# Tuning a minibinder against a Rieske (2Fe-2S) protein

The target was a Rieske (2Fe-2S) protein from Bacillales.

Target sequence: MIMSNNGKHRVAVCSSAELAEGQRQLFDIDGVEIGLIRVEGKCHAFRNSCPHQGVPMIYGSVVGTMVPSRPQEYVYGHHNEIIRCPLHGWEFNLKTGKALFSPGVSLKIYQAEEEAGEIVLYVDREPLQVTRKQFFCAL

Starting binder sequence: MGLTANQLEKIFRFWLREARAHLRNPAILSNRELMRLLRRDYAMLRQFYRELRGRGLASASQRRSFREVIGRIEAVFAAQ

Computed backbone of the complex, before any changes:
């Protein structure tokens, strides 16, 4: 028996090698599209539907700027942890899914972990069908 | 799930705005992260523009904006 993560179900979706820094992958798990990205070495998984108007979030901009600085210096507070919706630019925290400027609006976030060289998602229901999907993706 | 013509046009416009913001940043030539973002913008714009053209949906305005922004990006790459 593998302990569920708070009643979640684990599913390995790809190898760690298949998600390079800045790369994105898209999966359909029982009809729900889930985007997966690597930013600053960390894996983030989110529902591929913007809660505002349903546009595919996989095409959004990940925002984060490390400003070159003097010896002790300036780090902007974003740290590449924000994804901006490609329709109206709504910003969501990639860790929590919370919208920065609209209380009560959230992007669905899925726990994503790297386990023994695989990327594993924790989903709400037993996954019966998992398919990797193609989309328009820059490096 | 495919993109509708309306979604494609709006996503293309979004990435034009992203690229223009990076191009206006005075640190664009000296900041590696900004340059990485500009390379991403370049790739995204070319992919979406190719799709617009392939569907016969690239308006004259979109073609002008694409050429303008891509030209500016390529000038930045050449200055490295």
């Amino acid at each position: 028996m593998i302990m569920s993560n708070n009643g979640k179900h684990r599913v390995a979706v790809c190898s760690s090698a298949e998600l390079a820094e800045g790369q994105r992958q898209l999966f359909d798990i029982d009809g729900v599209e889930i985007g997966l990205i690597r930013v600053e070495g960390k894996c983030h998984a989110f529902r591929n539907s913007c809660p505002h108007q349903g546009v595919p979030m996989i095409y959004g901009s990940v925002v984060g700027t490390m400003v070159p600085s003097r010896p002790q210096e300036y780090v902007y507070g974003h740290h590449n942890e924000i994804i901006r919706c490609p329709l109206h630019g709504w910003e969501f925290n990639l860790k929590t899914g919370k919208a920065l400027f609209s209380p009560g609006v959230s992007l669905k976030i899925y726990q994503a972990e790297e386990e023994a060289g695989e990327i594993v998602l924790y989903v709400d229901r037993e996954p019966l069908q998992v398919t990797r999907k193609q989309f328009f993706c820059a490096l | 799930m495919g993109l509708t013509a309306n979604q494609l046009e709006k996503i293309f416009r979004f990435w034009l705005r992203e690229a223009r913001a990076h191009l206006r940043n005075p640190a664009i030539l000296s900041n590696r992260e900004l340059m990485r973002l500009l390379r991403r913008d370049y790739a995204m714009l070319r992919q979406f523009y190719r799709e617009l053209r392939g569907r016969g949906l690239a308006s004259a305005s979109q073609r002008r904006s694409f050429r303008e922004v891509i030209g500016r990006i390529e000038a930045v790459f050449a200055a490295q």

Nothing here was measured: all structures and binding effects were computational predictions.

## Mutant 1

Mutating the binder's Leu3 to Met and Arg17 to Ile was expected to weaken binding. Met3 kept leucine's contacts with target Tyr59 and Phe136 but lost Pro56, while Ile17 gave up a marginal contact with target Leu87. The binder also shifted, and neither mutation was kept.

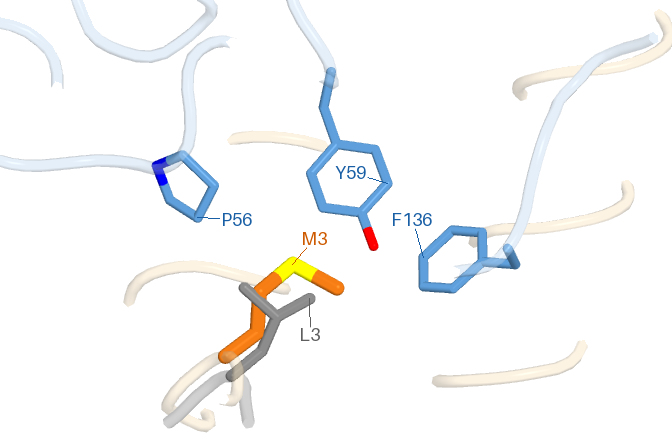
Leu3 to Met, with the old side chain gray, the new one orange, and target Pro56, Tyr59 and Phe136 blue. In every panel, a dashed line is a polar contact in that particular model; the discussion ignores those that don't recur across predictions.

## Mutant 2

With Arg40 to Lys and Glu51 to Leu, predicted affinity stayed about level with the starting binder, which remained the working design. Lys40 lost arginine's hydrogen bonds to target Ser61 and the Val62 backbone, yet still placed a positive charge near target Arg24. Leu51 rested against target Phe136, as glutamate had.

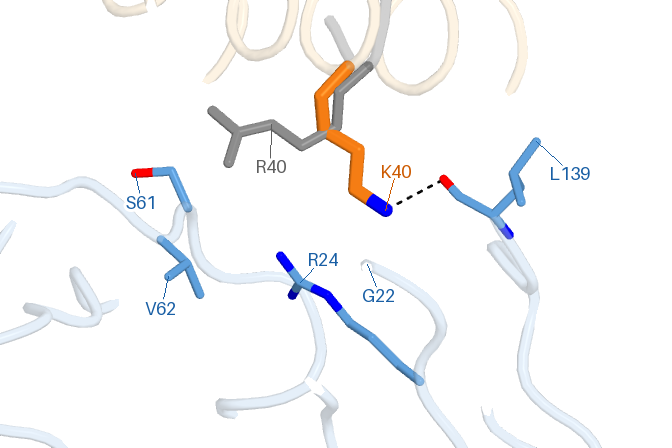
Arg40 to Lys, with target Arg24, Ser61 and Val62.

## Mutant 3

For Glu18 to Arg with Glu33 to Asp, the computed effect on binding was strongly unfavorable. Glu18 had formed a salt bridge with target Arg84 and a hydrogen bond with Ser61, whereas Glu33 only grazed the target. The mutant could not be placed reliably, so repulsion between the two arginines was only a plausible explanation.

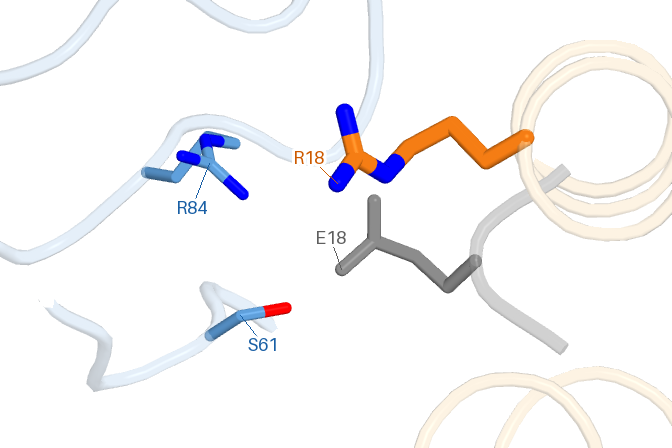
Glu18 to Arg, with target Ser61 and Arg84.

## Mutant 4

Under Glu18 to Trp and Asn31 to Met, modelled affinity fell sharply. No dependable complex emerged. Asn31 had scarcely reached target Pro68, so the likelier cause lay at position 18, where a bulky, neutral ring could not replace the charge pairing with target Arg84.

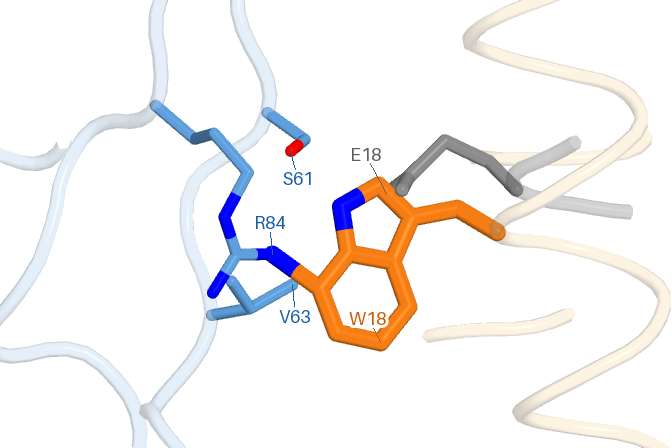
Glu18 to Trp, with target Ser61, Val63 and Arg84.

## Mutant 5

Phe14 to His with Glu33 to Leu was expected to weaken binding. Phe14 had lain against target Ser61, Arg84, Cys85 and Pro86. The smaller, more polar histidine may have covered that surface poorly, although the mutant's placement was too uncertain to tell.

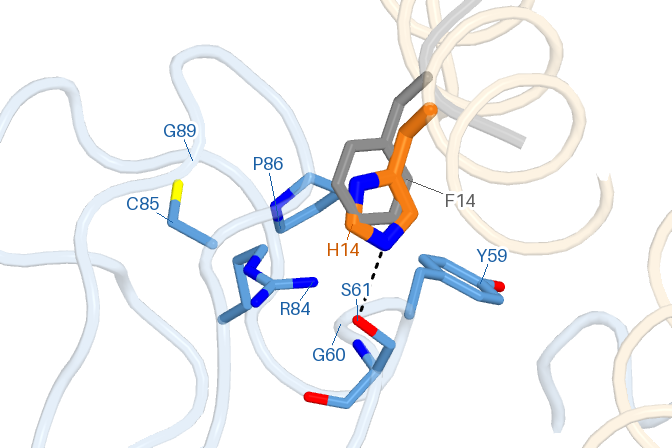
Phe14 to His, with target Ser61, Arg84, Cys85 and Pro86.

## Mutant 6

With Leu3 to Trp and Arg40 to Lys, predicted affinity sank far below that of the working design. No reliable binding geometry was found. Lys40 had been tolerated in mutant 2, which pointed to tryptophan, perhaps too large for leucine's place against target Pro56, Tyr59 and Phe136.

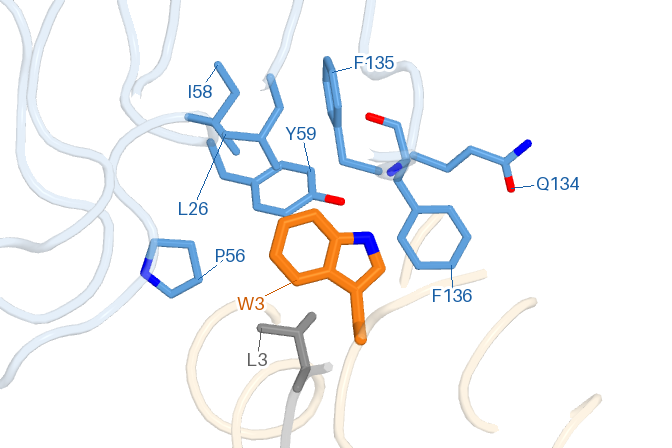
Leu3 to Trp, with target Pro56, Tyr59 and Phe136.

## Mutant 7

The computed effect of Lys10 to Phe with Trp15 to Gln was unfavorable. Phe10 preserved lysine's contact with target Leu87. Trp15, however, had hydrogen-bonded to the target's Tyr59 backbone and covered Gly60 and Ser61, a stretch that Gln15 hardly reached. The binder shifted, and its Ile11, Phe14 and Glu18 each lost some packing.

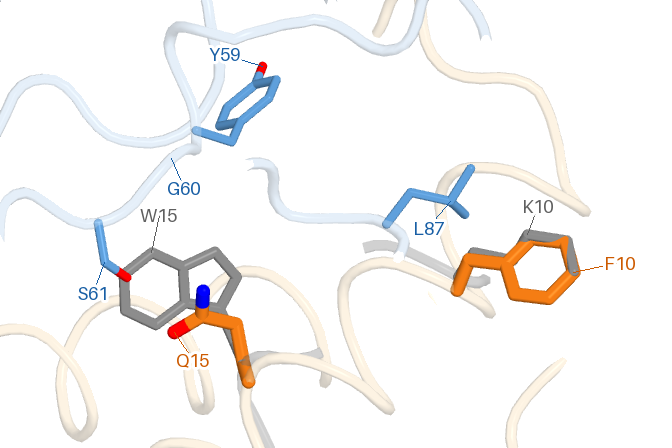
Trp15 to Gln and Lys10 to Phe, with target Tyr59, Gly60, Ser61 and Leu87.

## Mutant 8

Under Trp15 to Leu and Glu33 to Thr, modelled affinity went down. The complex was too uncertain to show new contacts. Leucine lacks both tryptophan's broad ring and its hydrogen-bond donor, so hydrophobicity alone was probably insufficient at position 15.

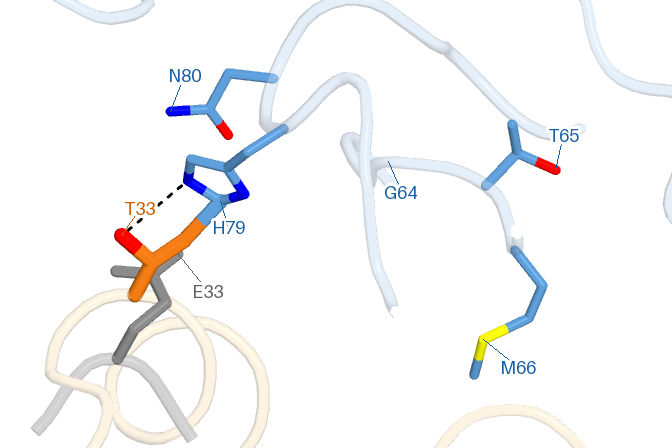
Glu33 to Thr, with target Gly64, Thr65 and Met66.

## Mutant 9

Arg40 to Gln with Gln47 to Met was expected to improve binding greatly, and this mutant became the working design. Neutral Gln40 kept the hydrogen bonds to target Ser61 and the Val62 backbone, and added one to Arg24, where like charges had previously met.

Gln47 had hydrogen-bonded to the backbone of target Cys137 and Ala138. Met47 instead settled against target Tyr59, Phe136 and Cys137, a nonpolar patch suited to its flexible side chain. The binder also shifted, and either mutation or both could have supplied the gain.

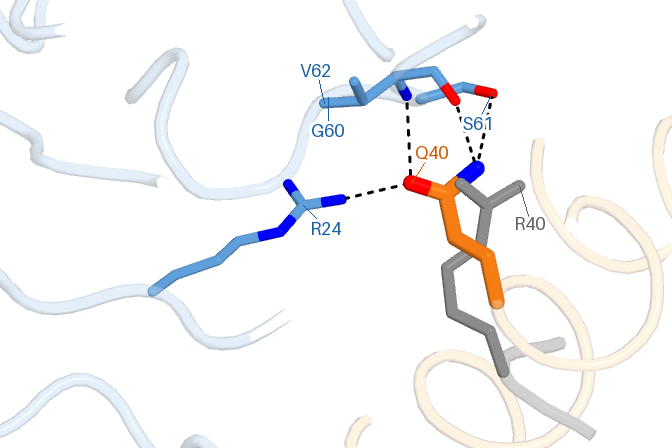
Arg40 to Gln, with target Arg24, Ser61 and Val62.

## Mutant 10

With Leu37 to Tyr and Arg50 to Leu, predicted affinity rose above that of the working design, and both mutations were kept. Tyr37 retained leucine's contact with target Val63 and added a hydrogen bond to the Gly64 backbone, which leucine's side chain cannot make. As the binder moved, its Arg36 gained a salt bridge with target Glu40. Position 50 made no lasting contact before or after.

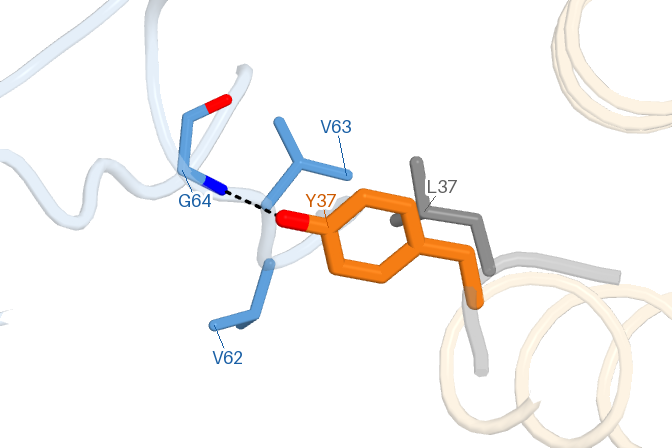
Leu37 to Tyr, with target Val62, Val63 and Gly64.

## Mutant 11

For Gln40 to Glu with Met47 to Leu, the computed effect was unfavorable. The new glutamate formed a salt bridge with target Arg24 but lost glutamine's packing against Ser61 and Val62 and its backbone hydrogen bond. Leu47 lost target Cys137, and binder Arg36 lost its salt bridges. The new charge pair apparently could not repay those losses.

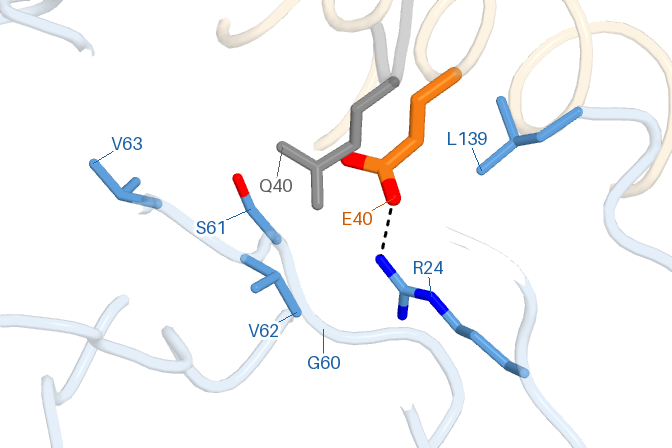
Gln40 to Glu, with target Arg24, Ser61 and Val62.

## Mutant 12

Under Glu33 to Arg and Phe48 to Leu, modelled affinity went up, and both mutations entered the working design. Glu33 had lacked a stable partner, whereas Arg33 formed a salt bridge with target Glu40. Leu48 maintained phenylalanine's contact with target Tyr59, which binder Met44 now reached too. Better charge matching and repacking may both have helped.

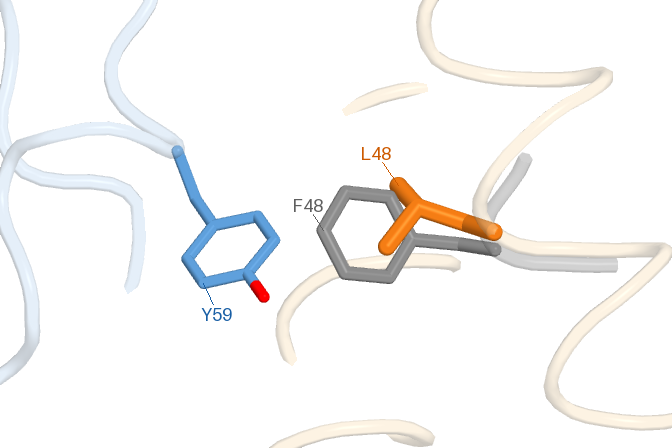
Phe48 to Leu, with target Tyr59.

## Mutant 13

Leu34 to Tyr with Arg36 to Tyr was expected to weaken binding. Tyr34 only brushed target Tyr76, where leucine had packed. Tyr36 reached target Leu139 but surrendered arginine's salt bridges to Glu40 and Glu81 and its hydrogen bond to the Val62 backbone. A neutral ring seemed a poorer partner for this acidic patch.

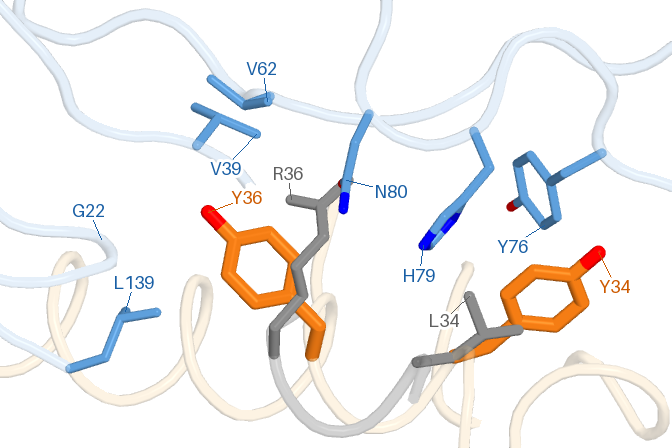
Arg36 to Tyr and Leu34 to Tyr, with target Val62, Tyr76 and Leu139.

## Mutant 14

With Tyr37 to Gln and Met47 to Leu, predicted affinity stayed about level, and the working design was unchanged. Gln37 held target Val63 without the Gly64 hydrogen bond, while Leu47 kept target Phe135 and Phe136 but lost Tyr59 and Cys137. A new salt bridge from binder Arg32 to target Glu40 may have compensated. Leucine's tolerance here hinted that glutamate had been the main liability in mutant 11.

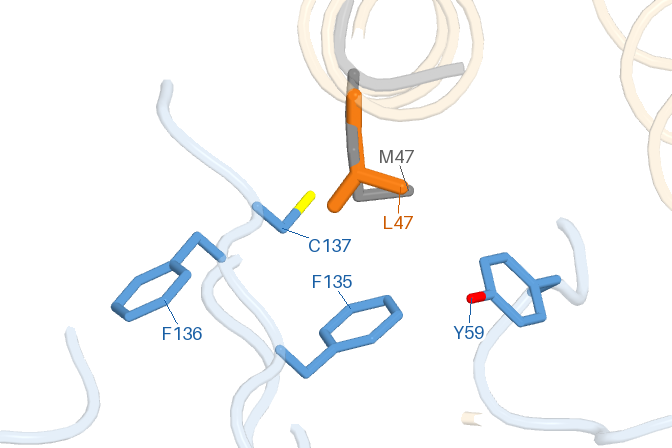
Met47 to Leu, with target Tyr59, Phe135, Phe136 and Cys137.

## Mutant 15

The computed effect of Trp15 to Gln with Gln62 to Ala was strongly unfavorable. Gln15 hydrogen-bonded to target Ser61 but lost tryptophan's packing and its bond to the Tyr59 backbone. Binder position 62 had no stable target contact in either form, so the missing ring was the likely cause, in keeping with mutants 7 and 8.

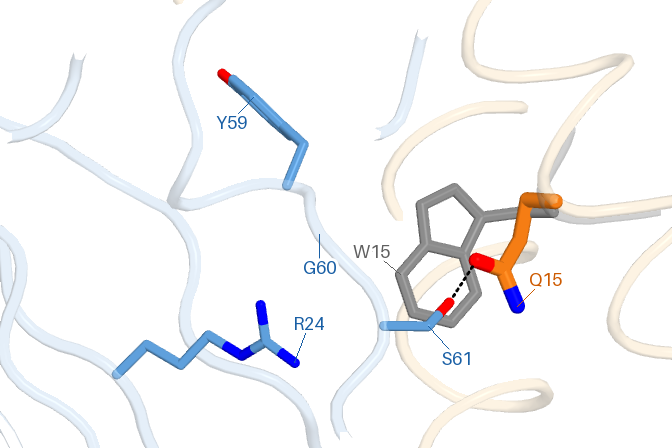
Trp15 to Gln, with target Tyr59, Gly60 and Ser61.

## Mutant 16

Under Leu3 to Phe and Ile11 to Tyr, modelled affinity dropped steeply. Phe3 traded target Pro56 for Phe136, and Tyr11 kept target Pro86 but lost Tyr59. Binder Leu48 also parted from that tyrosine, suggesting that one or both larger rings disturbed the packing around it.

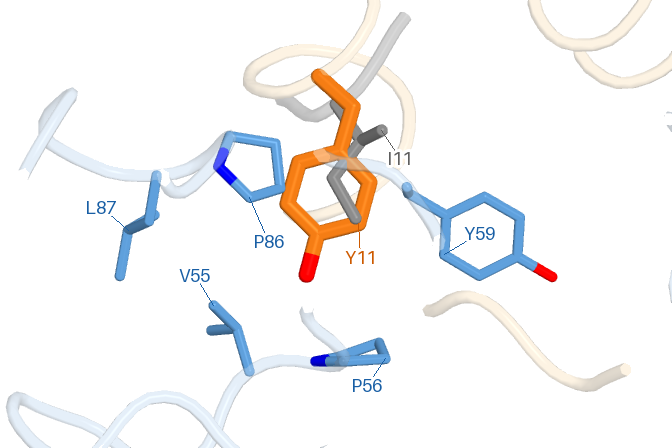
Ile11 to Tyr, with target Val55, Tyr59 and Pro86.

## Mutant 17

Tyr37 to Ala with Arg39 to Gln was expected to weaken binding greatly. Ala37 lost both target Val63 and the Gly64 backbone, while position 39 went from no stable contact to grazing target Leu139. The binder shifted, costing its Leu34 and Arg36 contacts as well. Leucine, tyrosine and glutamine had all reached Val63, so alanine was probably too short.

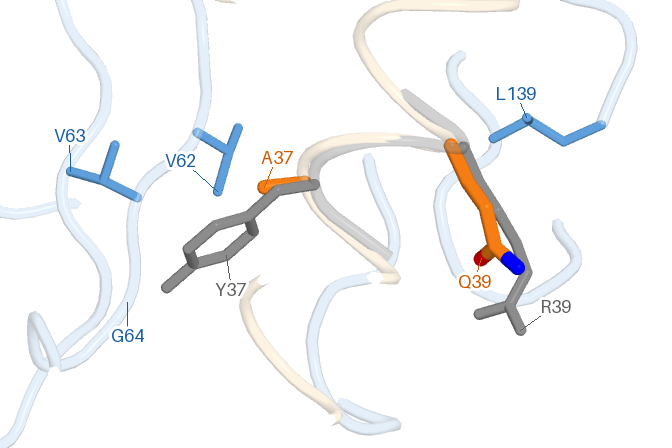
Tyr37 to Ala and Arg39 to Gln, with target Val63, Gly64 and Leu139.

## Mutant 18

With Leu3 to Ser and Arg33 to Ala, predicted affinity sank below that of the working design. Small, polar Ser3 lost target Pro56 and Tyr59, and Ala33 lost the salt bridge to target Glu40. The shifted binder brought its Thr4, Gln7 and Leu8 against target Leu139, apparently without making up the difference.

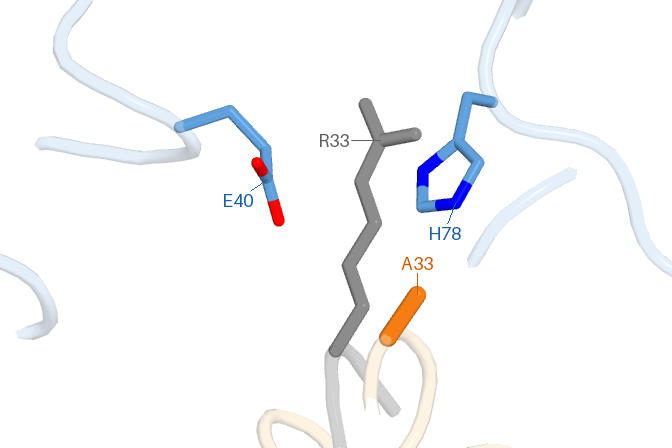
Arg33 to Ala, with target Glu40 and His78.

## The final design

Mutant 12 was the best overall, with predicted binding far better than the starting binder's. It carried Glu33 to Arg, Leu37 to Tyr, Arg40 to Gln, Gln47 to Met, Phe48 to Leu and Arg50 to Leu.

Final binder sequence: MGLTANQLEKIFRFWLREARAHLRNPAILSNRRLMRYLRQDYAMLRMLYLELRGRGLASASQRRSFREVIGRIEAVFAAQ

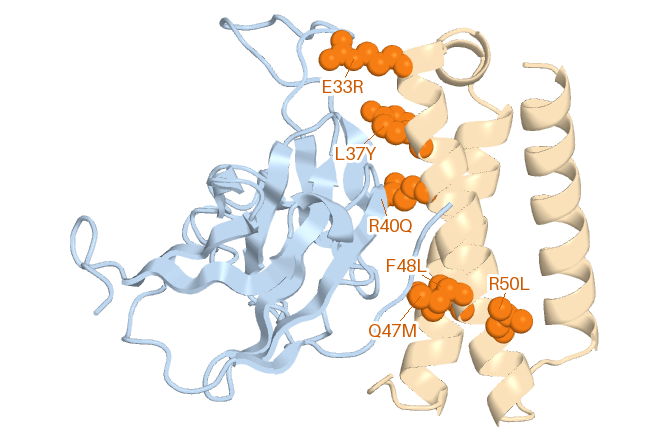
The final complex, with the target pale blue, the binder pale orange, and side chains that differ from the start as orange spheres.

## What this target wants from a binder

Because mutations came in pairs, preferences at single positions were inferred. On the binder's first helix, the predictions favored Trp15 across target Tyr59 to Ser61, Phe14 against target Arg84 and Pro86, and acidic Glu18 paired with Arg84. Around target Tyr59, they favored medium-sized nonpolar side chains: the binder's Leu3, Ile11, Met47 and Leu48.

On the third helix, they favored neutral, hydrogen-bonding Gln40 beside target Arg24, and arginines at 33 and 36 facing the acidic patch of target Glu40 and Glu81. Binder position 37 seemed to need enough length to reach target Val63, with tyrosine adding a backbone hydrogen bond.

The predictions argued against replacing the binder's Phe14, Trp15 or Glu18, putting aromatic rings at 3, 11, 34 or 36, shrinking 3 or 37 to a very small residue, or placing either charge at 40.